Minibinder edits against an MBL fold metallo-hydrolase

The most distinctive feature of this site is an exposed phenylalanine almost at the start of the target chain, in a strand that the binder both pairs with and covers. The target is an MBL fold metallo-hydrolase from Jeotgalibaca porci, and the sequence used may be only one domain of it. The binder is a 63-residue minibinder.

Target sequence: PFRISFLKTLHPVPCYALEIIEITTGKKLVFTADSGYLADFVSFSKDADVLLADTNFFQGQEGHKVHMTSYEVGNIAKEAKVQKLILTHLPPSGEWEKLLEEAKEAAGDVVVQLAEKDLQIII
Starting binder sequence: QVLTPEELEKALIARFRFPDGQVEIIRTAEGEVYVMVRKSPDSEHTVILLREAEEYGGVYKVN

Here is the predicted structure of the unmutated complex.
């Protein structure tokens, strides 16, 4: 059995982030969906085994009302103490190694990886 | 909405294998987000449309 909770995101159209908990194990997944930064993401993501986060911008564009930056999602992951941060909705310009390094710097000891085609994660 | 296997493959954001089940997060070309949950590899998915989540007050249980 799973419990799914929702958080309305910061986005120009109604959009919801997901908290998904497997009740029998306590394993927790959070997906931000499309969003600019919300401080509520820290409490929403607290102790998640995986945080899958909208990371459409490189550092320097903090406060955007549509998508988050590498530094914003990294800071959320660190403050929430997640086990793994996965960056999704990547910048269309490429340079994803740069994005990843920015997120790692912000995330401290949290494991960070880029999303990829056919992403499958064992929790 | 009903997705063909090809549409599902293109829409899949991620598949998560939990100890006792599987969760897939799907985003269609139209921007709709679905959560597909199954308890075992052979069971059928329970499908949740995120637009409907607002109607449930923000919490949904899948047994």
């Amino acid at each position: 059995p799973f419990r799914i909770s929702f958080l309305k995101t910061l986005h120009p159209v109604p959009c919801y982030a997901l908290e998904i908990i497997e009740i029998t194990t306590g394993k927790k997944l959070v997906f931000t969906a499309d969003s600019g930064y919300l401080a509520d993401f820290v409490s929403f993501s607290k102790d998640a085994d995986v945080l899958l986060a909208d990371t459409n911008f490189f550092q320097g564009q903090e406060g955007h009302k549509v998508h988050m930056t590498s530094y914003e999602v990294g800071n959320i992951a660190k403050e929430a103490k997640v086990q793994k941060l996965i960056l999704t909705h990547l910048p269309p310009s490429g340079e994803w190694e740069k994005l990843l390094e920015e997120a790692k710097e912000a995330a401290g000891d949290v494991v960070v990886q880029l999303a990829e085609k056919d992403l499958q994660i064992i929790i | 909405q009903v997705l063909t296997p090809e549409e599902l493959e293109k829409a899949l954001i991620a598949r998560f294998r939990f100890p006792d089940g599987q969760v897939e997060i799907i985003r269609t070309a139209e921007g709709e987000v679905y959560v597909m949950v199954r308890k075992s590899p052979d069971s059928e998915h329970t499908v949740i449309l995120l637009r409907e989540a607002e109607e449930y007050g923000g919490v949904y249980k899948v047994n």

That phenylalanine is target F2. In the starting model, binder F18, V23 and V37 packed against it, and binder V62 paired with it backbone to backbone. Binder strand 1 ran along the target's last strand, where binder F16 covered L29, V50, L52, I121 and I123. Binder helix 2 lay over F6, Y16 and L18. Structures and effects alike were computed from models; nothing was measured by experiment. The reference is the best design so far, at first the starting design.

1. The G58D mutant was predicted to keep the affinity of the reference. G58 sat in a loop of the binder, where its backbone hydrogen-bonded with the backbone of target F6. In the mutant, D58 only grazed I4, S5 and F6, while binder V59 came to rest on R3. That new contact may have offset the lost bond. The starting design remained the reference.

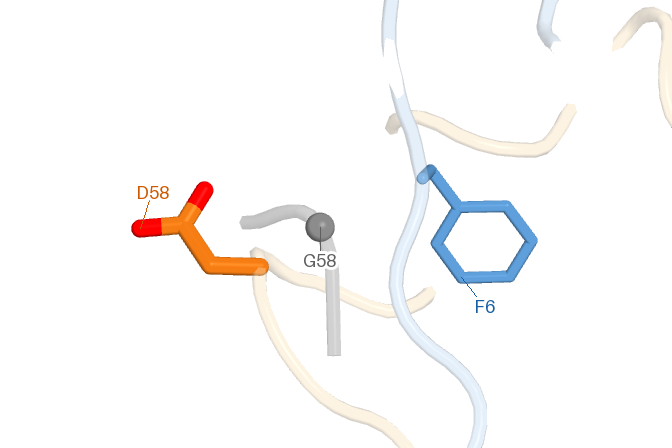
Close-up of G58D near target F6, with the old side chain in gray, the new one in orange and the target in blue. Throughout, dashed lines are the polar contacts of just the one model drawn; the text goes by what most predictions agree on, which may be fewer bonds.

2. What was modeled in this case was F16Q, and it appeared to impair predicted binding to the target severely. F16, in binder strand 1, had packed on L29, V50, L52, I121 and I123. The model gave no dependable placement for Q16, so its new contacts cannot be read. The likely problem is polarity: an amide is a poor substitute for an aromatic ring on a greasy surface. The reference was unchanged.

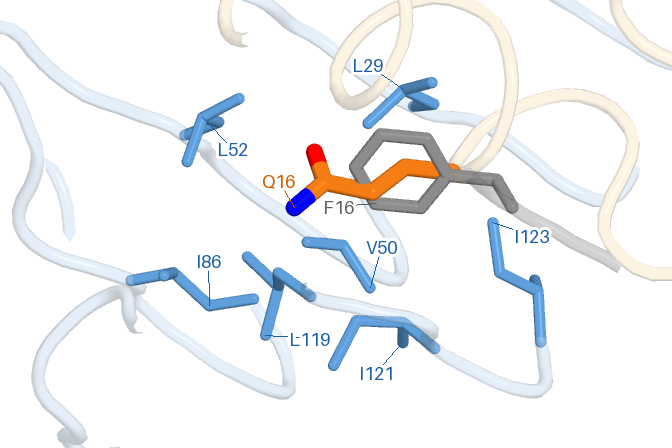
Close-up of F16Q laid onto the earlier design's pose, with target L29, V50, L52, I86, L119, I121 and I123.

3. F18L appeared strongly detrimental to predicted binding. F18, also in binder strand 1, had covered F2, K27, L29 and I123 and lain along E22. Here too the mutant's pose could not be trusted, so there were no new contacts to compare. Leucine is still hydrophobic, which suggests that the size or the aromatic ring of phenylalanine mattered here. The starting design stayed the reference.

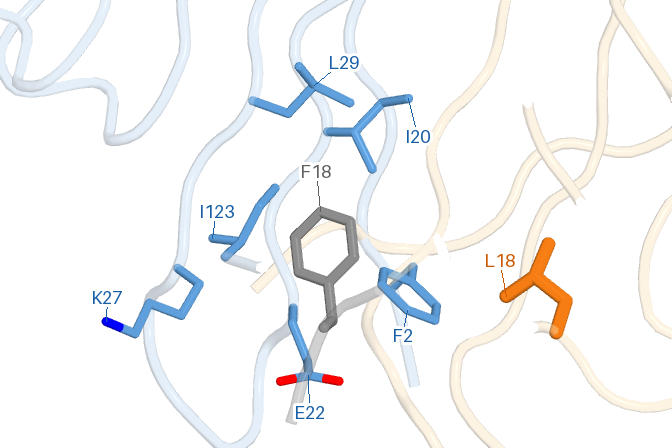
Close-up of F18L laid onto the earlier design's pose, with target F2, I20, E22, K27, L29 and I123.

4. Predicted binding to the target after A14F: improved, tentatively. A14, in binder strand 1, had touched only L119. F14 kept that contact and reached L52, T88 and A115 as well. Nearby, the backbones of binder E9 and A11 gained hydrogen bonds to K117, and binder L12 packed on the same lysine. The larger aromatic side chain probably buried more of this mostly apolar patch. This mutant became the reference.

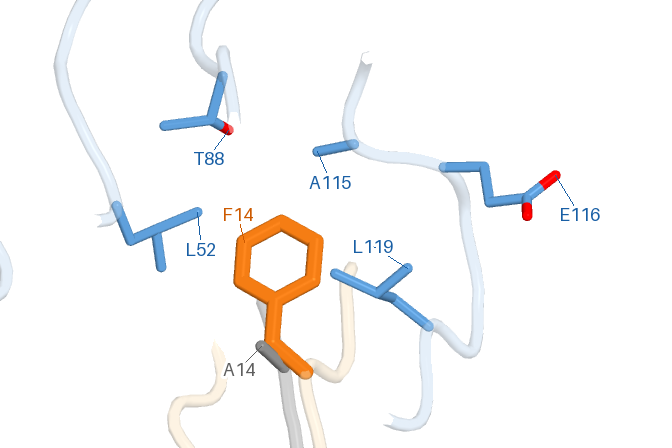
Close-up of A14F, with target L52, T88, A115, E116 and L119.

5. With L12Y introduced, the predicted affinity of the binder for the target rose. L12, at the start of binder strand 1, had packed on K117; Y12 packed on both K117 and E116. The backbone of binder K10 gained a hydrogen bond to K117 and binder Y60 settled on F6, while F14 let go of T88. An aromatic ring can sit favorably against a lysine, which may explain part of the gain. The edit was carried forward, and the reference now held F14 and Y12.

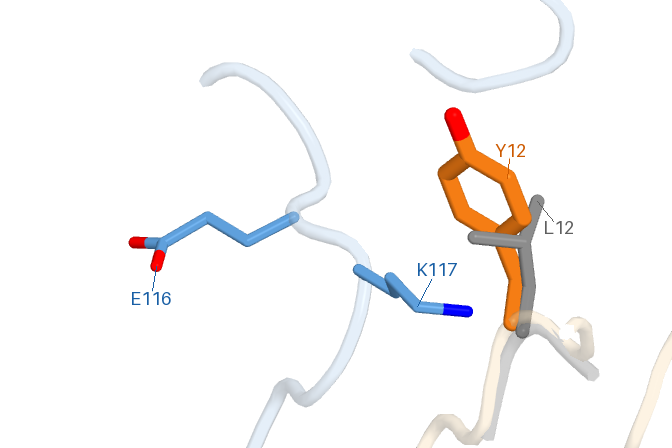
Close-up of L12Y, with target E116 and K117.

6. G58D was modeled again, now on the new reference, and predicted binding to the target held steady. This time D58 kept the backbone-to-backbone hydrogen bond with F6 that G58 had made. Since the backbone made the contact, the added charge probably had little to act on. The reference did not change.

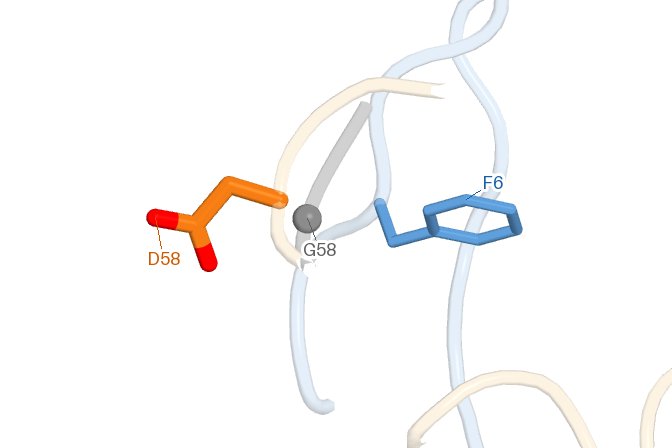
Close-up of G58D in the later background, with target F6.

7. The G58N mutant was expected to keep the affinity of the reference. N58, in the same binder loop, again held the backbone-to-backbone bond with F6. A neutral polar side chain thus fared like the charged one, consistent with a position where the backbone does the work. The reference was retained.

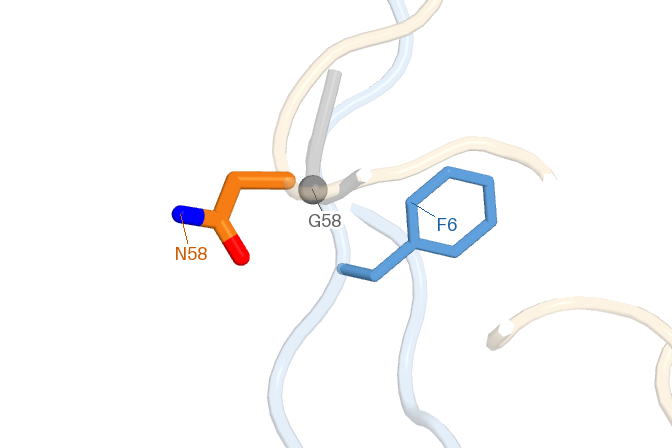
Close-up of G58N, with target F6.

8. What was modeled in this case was R38Y, and it appeared to leave predicted binding to the target unaffected. R38, in binder strand 3, had only brushed F2, and Y38 made no lasting contact with the target. With so little contact at stake, even a swap from a charged to an aromatic side chain probably had little effect. The reference stayed as it was.

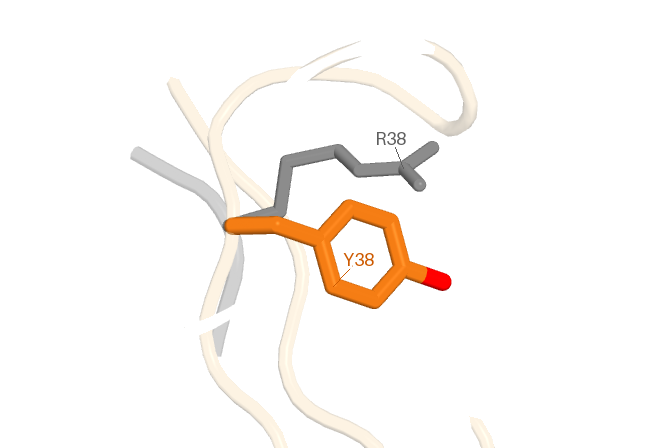
Close-up of R38Y, where no target residue is close enough to be drawn.

9. L50R appeared detrimental to predicted binding. L50, on binder helix 2, had packed on Y16 and L18, and R50 held no steady contact with the target. Binder A53 and E54 also lost their contacts with Y16, and K10 lost its backbone bond to K117. A charged side chain is probably a poor match for the apolar surface that leucine had covered. The edit was dropped.

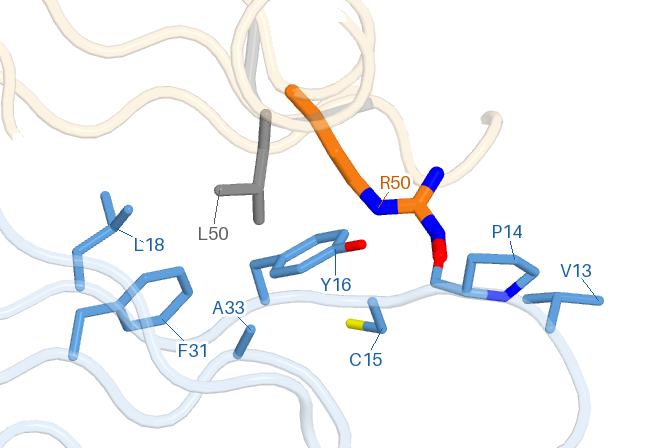
Close-up of L50R, with target V13, P14, C15, Y16, L18, F31 and A33.

10. Predicted binding to the target after F14W and Y56E together: sharply reduced, tentatively. W14, in binder strand 1, kept L52, A115 and L119, added F31 and T88, and hydrogen-bonded through its side chain to the backbone of E116. Y56, on binder helix 2, had packed on F6, whereas E56 made no steady contact. Putting a negative charge beside a phenylalanine may have contributed, but the edits were not tested apart and the loss cannot be assigned. The reference kept F14 and Y56.

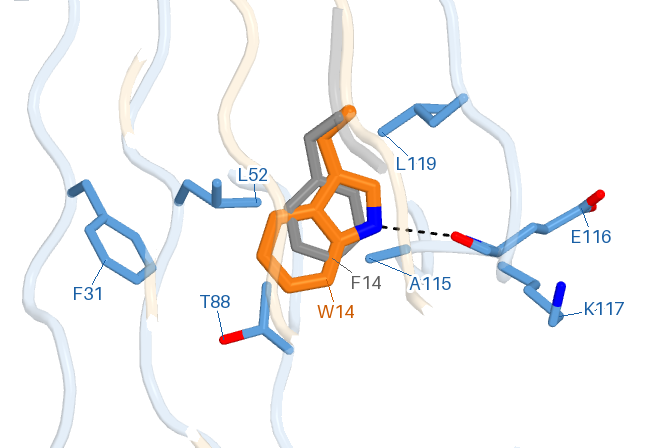
Close-up of F14W, with target F31, L52, T88, A115, E116, K117 and L119.

11. With G21Q introduced, the predicted affinity of the binder for the target fell. G21 opened binder strand 2, and its backbone hydrogen-bonded to E22. Q21 kept that bond and also packed on P1 and F2. On contacts alone the mutant should not have suffered, so they do not explain the drop. G21 stayed in the reference.

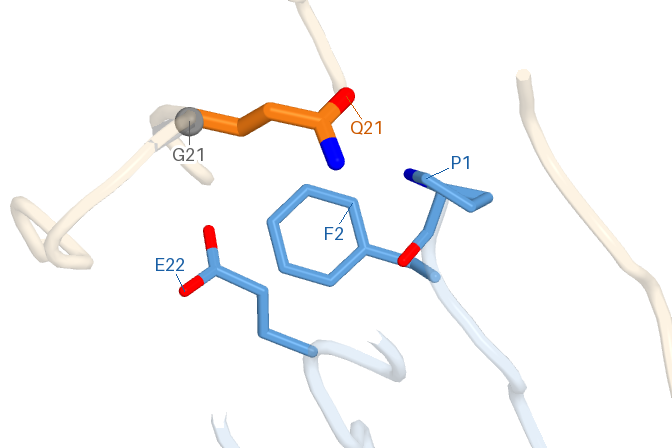
Close-up of G21Q, with target P1, F2 and E22.

12. D20N was modeled, and predicted binding to the target held steady. D20, in the loop before binder strand 2, hydrogen-bonded to T24 and, through its backbone, to E22, but it also placed its negative charge near that of E22. N20 kept both bonds and removed the like-charge pair, though it no longer packed on E22. The relief in charge may simply have been too small to show. The reference kept D20.

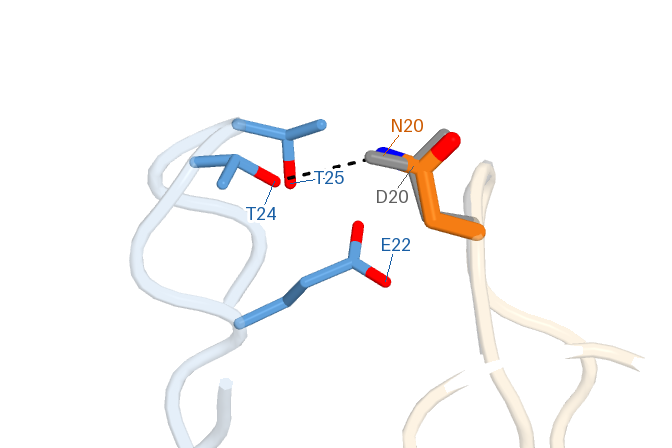
Close-up of D20N, with target E22, T24 and T25.

13. The F16W mutant was predicted to lose a great deal of affinity for the target. W16, in binder strand 1, kept L29, I121 and I123, gave up L52, and spread onto K27 and K28. Its neighbors shifted too: F14 traded A115 for L29, I86 and I121, F18 lost L29, and P19 lost K27. The larger ring system probably did not fit the space that phenylalanine had filled. F16 was kept.

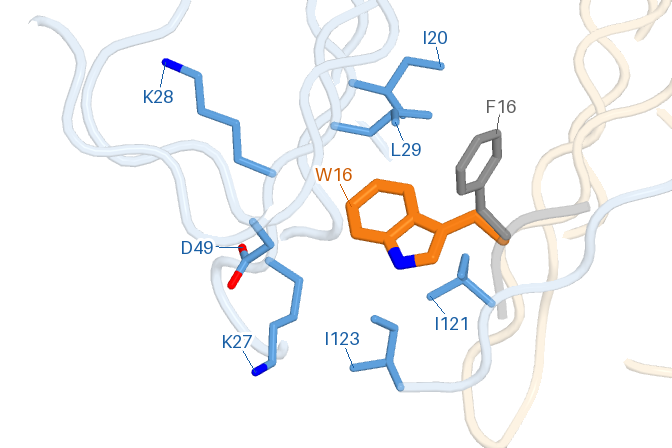
Close-up of F16W, with target I20, K27, K28, L29, D49, I121 and I123.

14. What was modeled in this case was H45W together with E54G, and the pair appeared to enhance predicted binding to the target. Binder residue 45, in a loop, made no steady contact before or after. On helix 2, E54 had hydrogen-bonded to Y16 and packed on it, while G54 only skimmed Y16 and F6. Elsewhere, binder R15 formed a salt bridge with D118, L50 reached F31 and E55 packed on Y16; K10 and A11 lost their backbone bonds to K117, and F16 lost L52. The new salt bridge may have helped, but the gain cannot be credited to either edit. Both entered the reference.

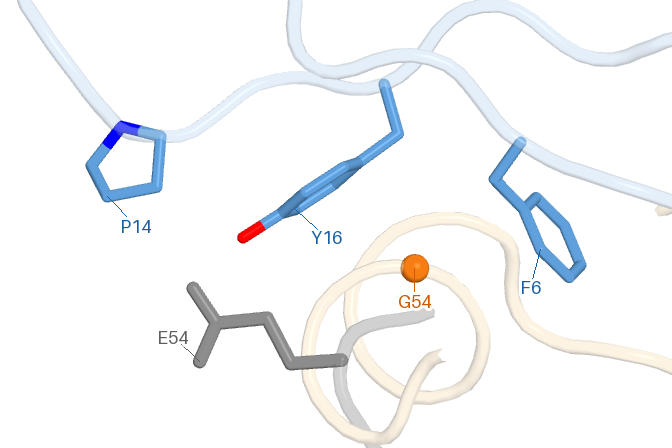
Close-up of E54G, with target F6, P14 and Y16.

15. Y12P appeared detrimental to predicted binding. Y12 had packed on K117, which P12 scarcely met. The backbone bonds from binder E9 and I13 to K117 disappeared as well, although V35 gained a contact with L18. Proline is smaller and has no aromatic ring to lay against the lysine, a likely part of the loss. Y12 stayed.

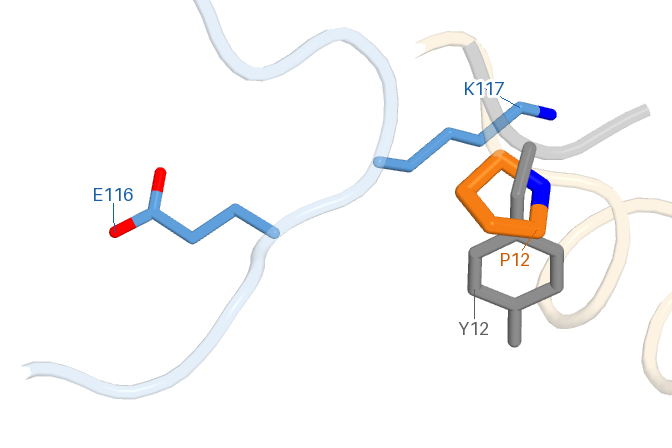
Close-up of Y12P, with target E116 and K117.

16. Predicted binding to the target after K61H: unchanged, tentatively. K61, in binder strand 5, had just met F2, and H61 packed on R3 instead. Binder F16 regained L52, V23 reached L29 and V35 reached L18, but L50 lost F6 and F31, and E55 lost Y16. These gains and losses may have roughly cancelled. The reference kept K61.

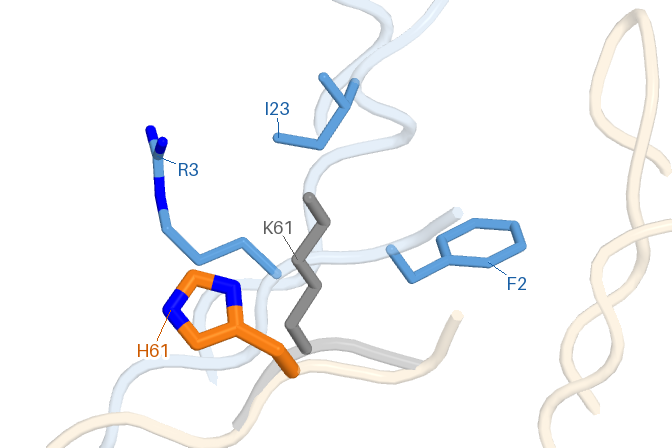
Close-up of K61H, with target F2, R3 and I23.

The best design overall was therefore the mutant carrying A14F, L12Y, H45W and E54G, predicted to bind far better than the starting design.

Final binder sequence: QVLTPEELEKAYIFRFRFPDGQVEIIRTAEGEVYVMVRKSPDSEWTVILLREAGEYGGVYKVN

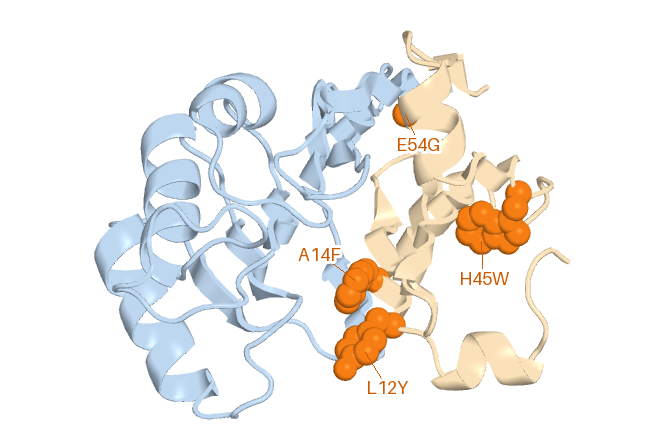
The whole final complex, with the target in pale blue, the binder in pale orange and the side chains that differ from the start as orange spheres.

What this target wants from a binder, as far as the predictions go, is a strand that pairs with its last strand and presents aromatic side chains to the apolar surface beside it. Positions 16 and 18 carried the most weight. Both favored phenylalanine: glutamine and tryptophan failed at 16, and leucine failed at 18. Position 14 favored phenylalanine over alanine, while tryptophan there was seen only alongside Y56E and remains unresolved. Position 12 favored tyrosine, which lies against K117, over leucine or proline.

On helix 2, position 50 favored a hydrophobic side chain over F6, Y16, L18 and F31, and arginine was a poor replacement. Position 21 favored glycine, for reasons the contacts do not show. Opposite charges were also well placed in the final model, with R15 facing D118 and R27 facing D34, though neither arginine was itself varied. Positions 20, 38, 58 and 61 tolerated the changes tried, so they offer room for other needs. The benefit of H45W with E54G belongs to the pair until each is tested alone. The predictions advise against polar or oversized side chains at 16, charge at 50 and proline at 12.